User: The target is an antibiotic biosynthesis monooxygenase from Hyphomicrobiales. The site spans a helical stretch and a neighbouring strand, and the binder is a nanobody.

Target: MIVSLIATLMAHPETREELFRLLVDQVGPTRAEHGCIDYNLHIDASDPCVFVFYENWESQADLDAHMKMPHLEPLLSQIDRLLAKPIEMWRLQPAELAATG

Starting nanobody: EVQLVESGGGVVQPGGSLRLSCAASGFTSPLDWMYWYRQAAGIERELIASITDVGYSNYADSVKGRFTISRDNSENTMYLQMNSLRAEDTGLYYCVKLYLAPVSPGRGTVKKHWGQGTLVTVSS

Backbone model:
């Protein structure tokens, strides 16, 4: 079953450029992981300090394995300094499947 | 509730060894990174080692080759083996866990939980 989510990250103004570079650096390695369907980084159209990943994974096990990958270490070890608030993750499902279920 | 309990701190001579333990309980999360931080008097906290539940680990240059992080997932316990200790290793050592905390169905936040710390003193 495909797993869909968004992850939202908010920088401080003074850490924004550093966070952005770290997030961009995640895209290539993450897209190469087993089971990664989509890993798309967006910037909030109104707030340049707000970043959103839209992600699709082939399975929950693939997403769980992603959360353990070494290439995440530079970001995860520094989240207290880089982020204005905790990373928020929203699990999504296709709306038409929920309506039939 | 989540808990981290450190132990194994103490007084040791330069060149000596200590093994720290951190017992974790109450965590259920696929995001599962654990860390050792240390804080010497008058200095900001320093990240010294990290480990995932599958054994990927990283070390600060100041401890690489002397300290070994490990974990026993069946005991929910992380360890720090500290060898060739030096006076500059003196400080309060914290166990830290990064995890995905549920807020509501389908929503979570990434949180960092800190233990109380265990004191390591390296002196002759």
């Amino acid at each position: 079953m495909i797993v869909s989510l968004i992850a939202t990250l908010m920088a401080h103004p003074e850490t924004r450029e550093e966070l952005f570079r770290l997030l961009v650096d995640q895209v290539g390695p993450t897209r190469a992981e087993h089971g990664c369907i989509d890993y798309n980084l967006h910037i909030d159209a109104s707030d340049p300090c707000v970043f959103v990943f839209y992600e699709n994974w082939e399975s929950q096990a693939d997403l769980d394995a992603h959360m353990k990958m070494p290439h995440l270490e530079p970001l995860l070890s520094q989240i207290d300094r880089l982020l204005a608030k905790p990373i928020e993750m929203w699990r999504l499902q296709p709306a038409e499947l929920a309506a039939t279920g | 509730e989540v808990q981290l309990v450190e132990s194994g701190g103490g007084v040791v001579q330069p060149g000596g060894s200590l093994r720290l333990s951190c017992a974790a309980s109450g965590f259920t999360s696929p995001l599962d990174w654990m860390y050792w931080y240390r804080q010497a008097a008058g200095i900001e906290r320093e990240l010294i080692a990290s480990i995932t539940d599958v054994g990927y680990s990283n070390y600060a240059d100041s401890v690489k080759g002397r300290f070994t992080i490990s974990r026993d997932n069946s005991e929910n316990t992380m360890y720090l083996q500290m060898n060739s200790l030096r006076a500059e290793d003196t400080g309060l050592y914290y166990c830290v866990k990064l995890y995905l905390a549920p807020v509501s169905p389908g929503r979570g936040t990434v949180k960092k939980h800190w233990g109380q710390g265990t004191l390591v003193t390296v002196s002759s």

How do they meet?

Advisor: Every structure and outcome here is predicted, with no binding measured. In sequential numbering, the binder's Trp33 lies against the helical stretch, while its CDR3 loop pairs with the backbone of target Ile87, Met89 and Arg91. Binder Asp53 and Lys112 form salt bridges with target Lys68 and Asp80, respectively.

User: Does G106N with G108D make a better or worse binder?

Advisor: A better one, by prediction, and it becomes the running best. Both positions keep their backbone bonds to the target strand, and Asn106 now rests against target Arg91. Replacing flexible glycines may steady the loop.

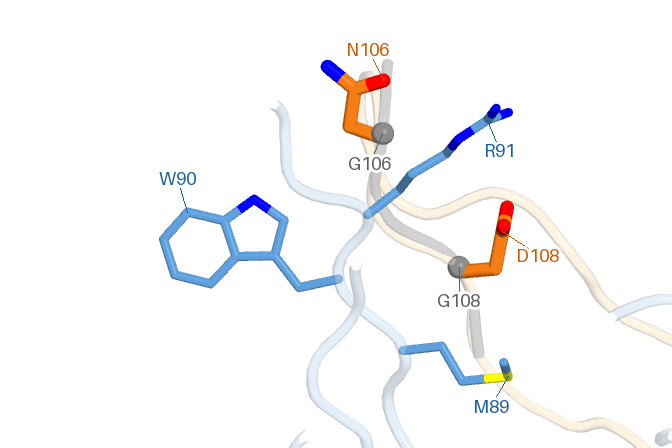
G106N and G108D beside target Met89, Trp90 and Arg91, with old side chains gray, new ones orange and target residues blue. In every panel, a dashed line is a polar contact in that particular model; only those that persist from model to model count as bonds in the text.

User: Which binds more tightly, the Y35K, N58D mutant or the running best?

Advisor: The running best is predicted to. Lys35 trades tyrosine's contact with target Ser77 for a hydrogen bond to the target's Leu76 backbone. Asp58 replaces a hydrogen bond to target Glu73 with a like charge, probably repelling it.

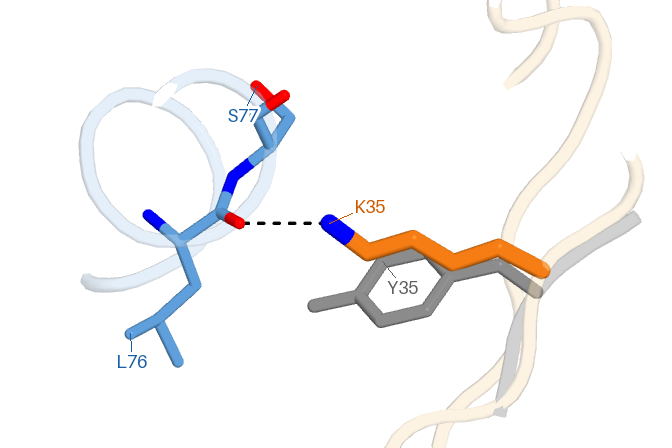
Y35K beside target Leu76 and Ser77.

User: Does N58S with N106G improve or spoil binding?

Advisor: Seemingly neither, in the prediction. Ser58 loses the hydrogen bond to target Glu73, and Gly106 keeps only its backbone bond to target Arg91. Neither asparagine appears essential.

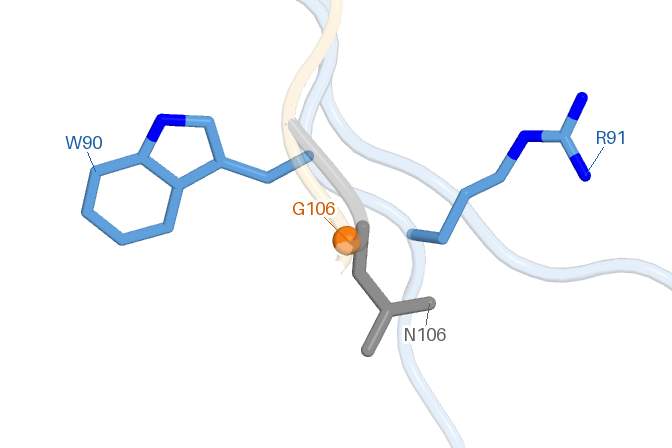
N106G beside target Trp90 and Arg91.

User: Is the P30Q, L100D mutant a better or worse binder?

Advisor: A far worse one, as modelled. Both positions lose target Met67, and Asp100 only grazes target Met89. A carboxylate probably suits these greasy methionines poorly, though the proline's removal may contribute.

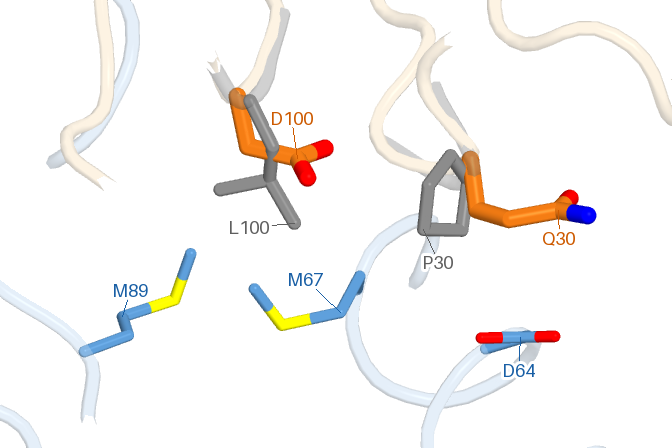
P30Q and L100D beside target Asp64, Met67 and Met89.

User: Compare the L31Y, S50G, K112T mutant with the running best: which binds more tightly?

Advisor: The running best, by a wide predicted margin. Tyr31 and Gly50 make no lasting contact, and binder positions 30, 31 and 100 all leave target Met67, a plausible cause. Thr112 swaps the salt bridge with target Asp80 for a hydrogen bond.

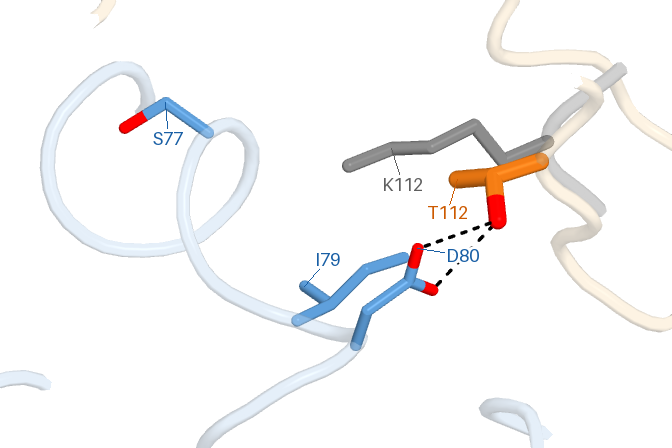
K112T beside target Ser77, Ile79 and Asp80.

User: Does S50F with L100Y help or spoil binding?

Advisor: It is predicted to spoil it badly. Phe50 meets target Glu73, and Tyr100 bonds to the backbone of target Met67. However, binder Trp33 loses its own bond there, and binder Pro30 and Leu31 lose that methionine. The larger rings may displace their neighbours.

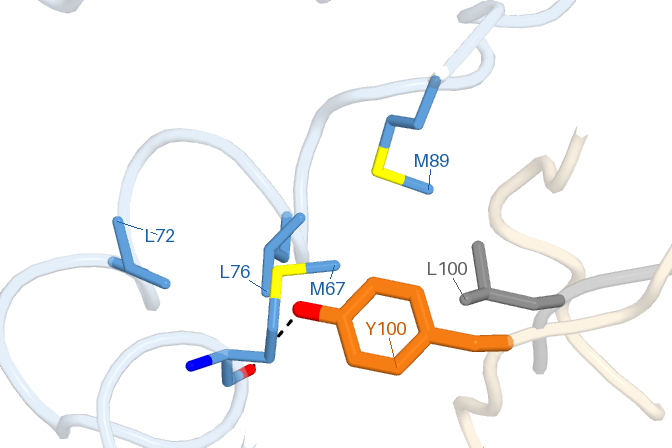
L100Y among target Met67, Leu72, Leu76 and Met89.

User: Does W33F with Y35D give a better or worse binder?

Advisor: A worse one, by prediction. Phe33 still touches target Glu73 and Leu76, but covers less surface and lacks the ring nitrogen that bonds to target Met67. Asp35 loses hold of target Ser77.

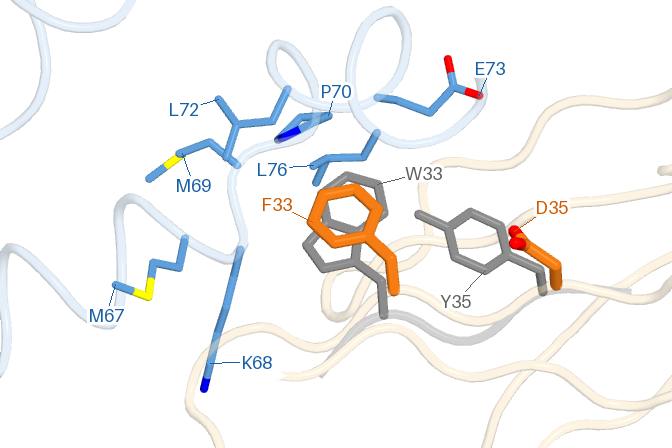
W33F and Y35D beside target Met67, Glu73 and Leu76.

User: Which holds tighter, the D53W, V110Q mutant or the running best?

Advisor: The running best is expected to, by far. Gln110 keeps its backbone pairing with target Ile87 and adds contacts, but Trp53 forfeits the salt bridge to target Lys68. That loss, or a polar side chain beside the target's isoleucines, may outweigh the gains.

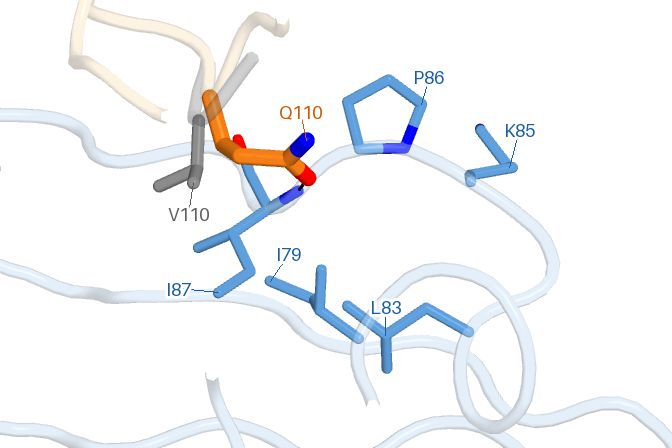
V110Q beside target Ile79, Pro86 and Ile87.

User: Does W33G with K112R improve or harm binding?

Advisor: It harms predicted binding severely. Arg112 preserves the salt bridge to target Asp80, but Gly33 loses everything tryptophan touches between target Met67 and Leu76, probably leaving a hollow.

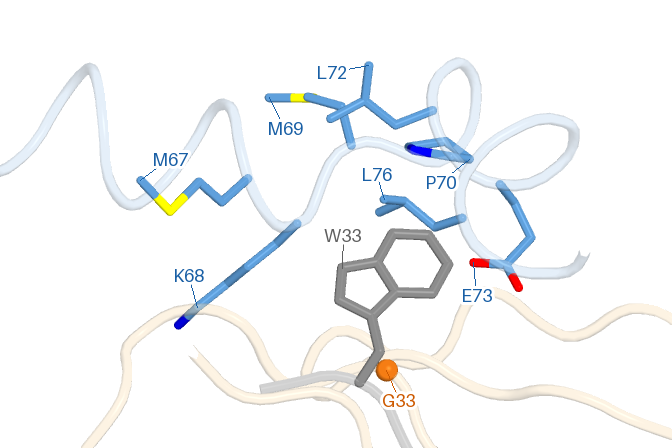
W33G beside target Met67, Lys68, Glu73 and Leu76.

User: Is the S50H, K112R mutant better or worse?

Advisor: Worse, as computed. His50 presses against target Glu73, while Arg112 keeps the charge pairing with target Asp80 but fits less closely. Position 50 may have little room for a ring.

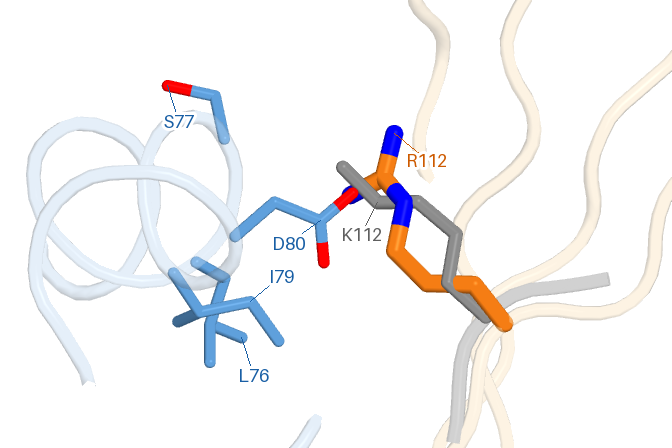
K112R beside target Ser77, Ile79 and Asp80.

User: Which binds more tightly, the D108S, K112Y mutant or the running best?

Advisor: Neither; their predictions look equivalent. Ser108 retains the backbone bond to target Met89. Tyr112 lies against target Ile79 and Asp80 and bonds to the target's Leu76 backbone, perhaps offsetting the lost salt bridge.

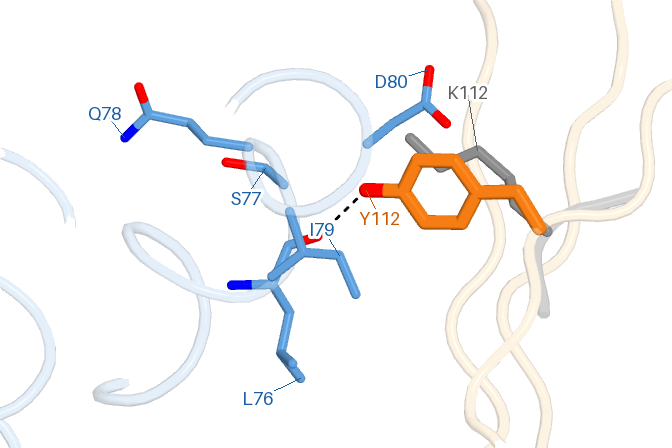
K112Y beside target Leu76, Ile79 and Asp80.

User: Does Y56I with T109Y improve or spoil binding?

Advisor: It is predicted to do neither. Ile56 still meets target Pro70, and Tyr109 settles against target Pro86 and Glu88. Losses elsewhere, including binder Asn58's bond to target Glu73, may cancel the gains.

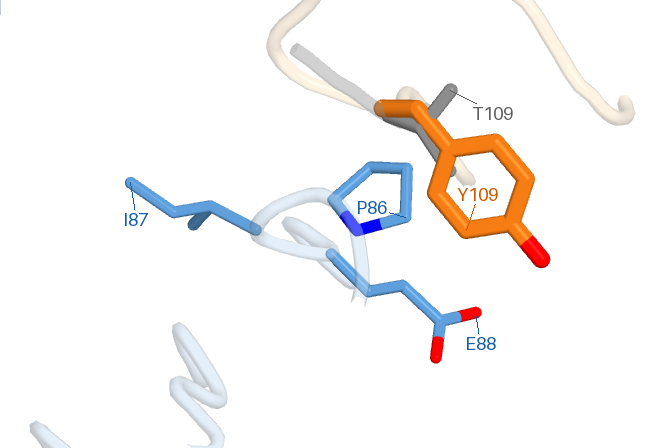
T109Y beside target Pro86, Ile87 and Glu88.

User: Do V54D, R107F and K112T make a better or worse binder?

Advisor: A better one, as modelled, and all three carry forward. Phe107 keeps contact with target Trp90 and adds target Glu88, suggesting a ring suits this strand surface. Thr112 hydrogen-bonds to target Asp80 in place of the salt bridge, while Asp54, like valine, only brushes target Lys68. No edit can take sole credit.

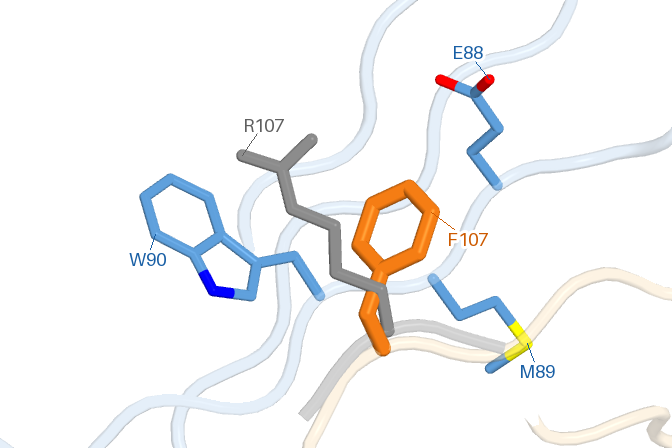
R107F beside target Glu88, Met89 and Trp90.

User: Compare the Y35R, Y56I mutant with this running best: which binds more tightly?

Advisor: The running best, by a large computed margin. Arg35 gains a salt bridge to target Glu73 but abandons tyrosine's bonds to the backbone of target Leu76 and Ser77. Ile56 loses target Pro70 and Glu73, and binder Trp33 loses its bond to target Met67.

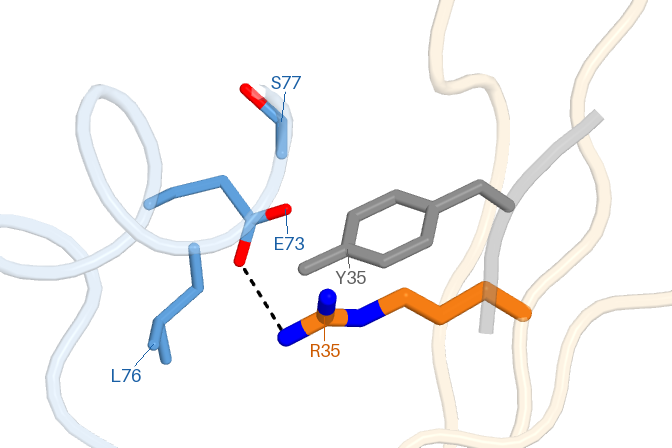
Y35R beside target Glu73, Leu76 and Ser77.

User: Does P30S with T109F help or spoil binding?

Advisor: It helps predicted binding, and both edits are kept. Ser30 gives up target Met67 and most contact with target Asp64. Phe109 spans target Pro86 and Glu88, where threonine reaches only the proline. Laying a ring against proline may more than repay the loss.

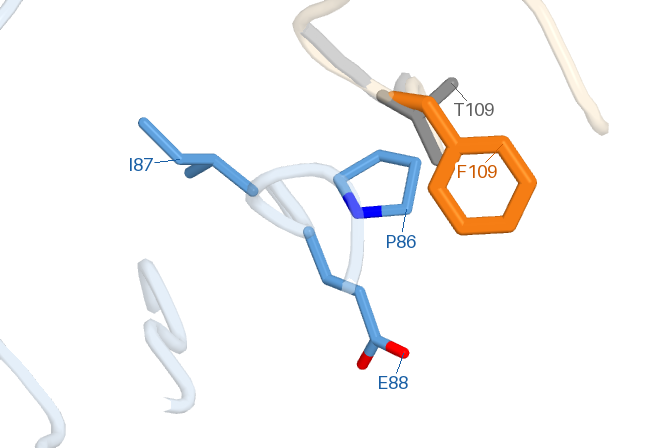
T109F beside target Pro86, Ile87 and Glu88.

User: Is the T52N, D108T mutant a better or worse binder?

Advisor: A better one, by prediction, so it becomes the running best. Asn52 bonds to the backbone of target Lys68, which threonine scarcely reaches. Thr108 loses a salt bridge to target Arg91 but stays paired with target Met89; threonine's preference for strands may help.

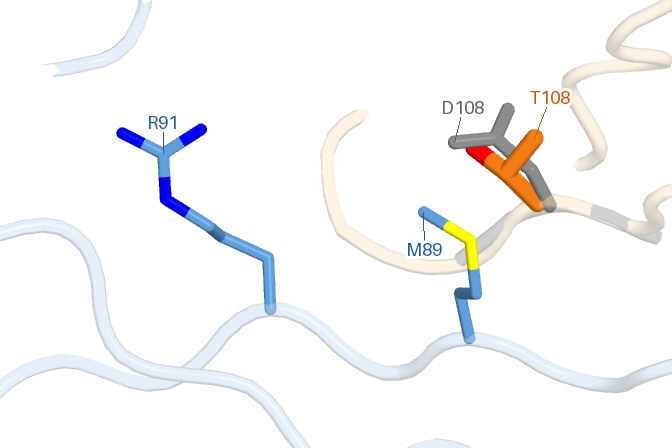
D108T beside target Met89 and Arg91.

User: Which design is best overall?

Advisor: That mutant, predicted to bind far better than the start, with a confidently modelled interface. It carries P30S, T52N, V54D, G106N, R107F, G108T, T109F and K112T.

Final nanobody: EVQLVESGGGVVQPGGSLRLSCAASGFTSSLDWMYWYRQAAGIERELIASINDDGYSNYADSVKGRFTISRDNSENTMYLQMNSLRAEDTGLYYCVKLYLAPVSPNFTFVKTHWGQGTLVTVSS

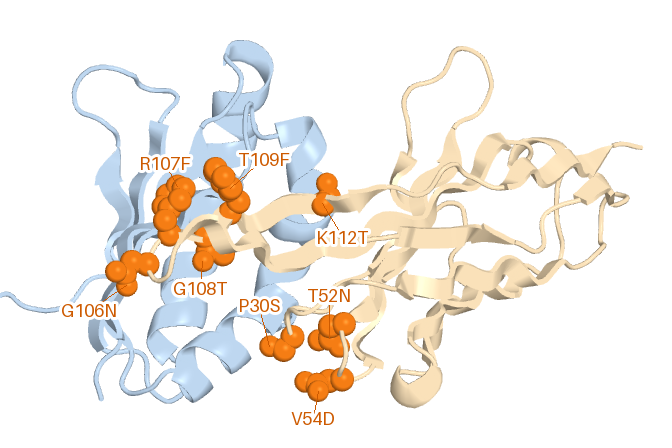
The final complex, with the target pale blue, the binder pale orange and changed side chains as orange spheres.

User: What does this target want from a binder?

Advisor: Edits come in groups, so individual preferences are inferred. Along the helical stretch, the predictions favor binder Trp33 and Tyr35, rings that also hydrogen-bond to the target backbone. They favor binder Asn52 and Asp53 at target Lys68, and leucines at binder positions 31 and 100.

Along the strand, they favor backbone pairing through binder Asn106, Thr108 and Val110, with phenylalanines at 107 and 109 covering target Trp90, Glu88 and Pro86. Binder position 112 can meet target Asp80 without a positive charge.

In the binder, they disfavor shrinking Trp33, putting charge at 35 or 100, placing rings at 31, 50 or 100, and giving up Asp53's salt bridge.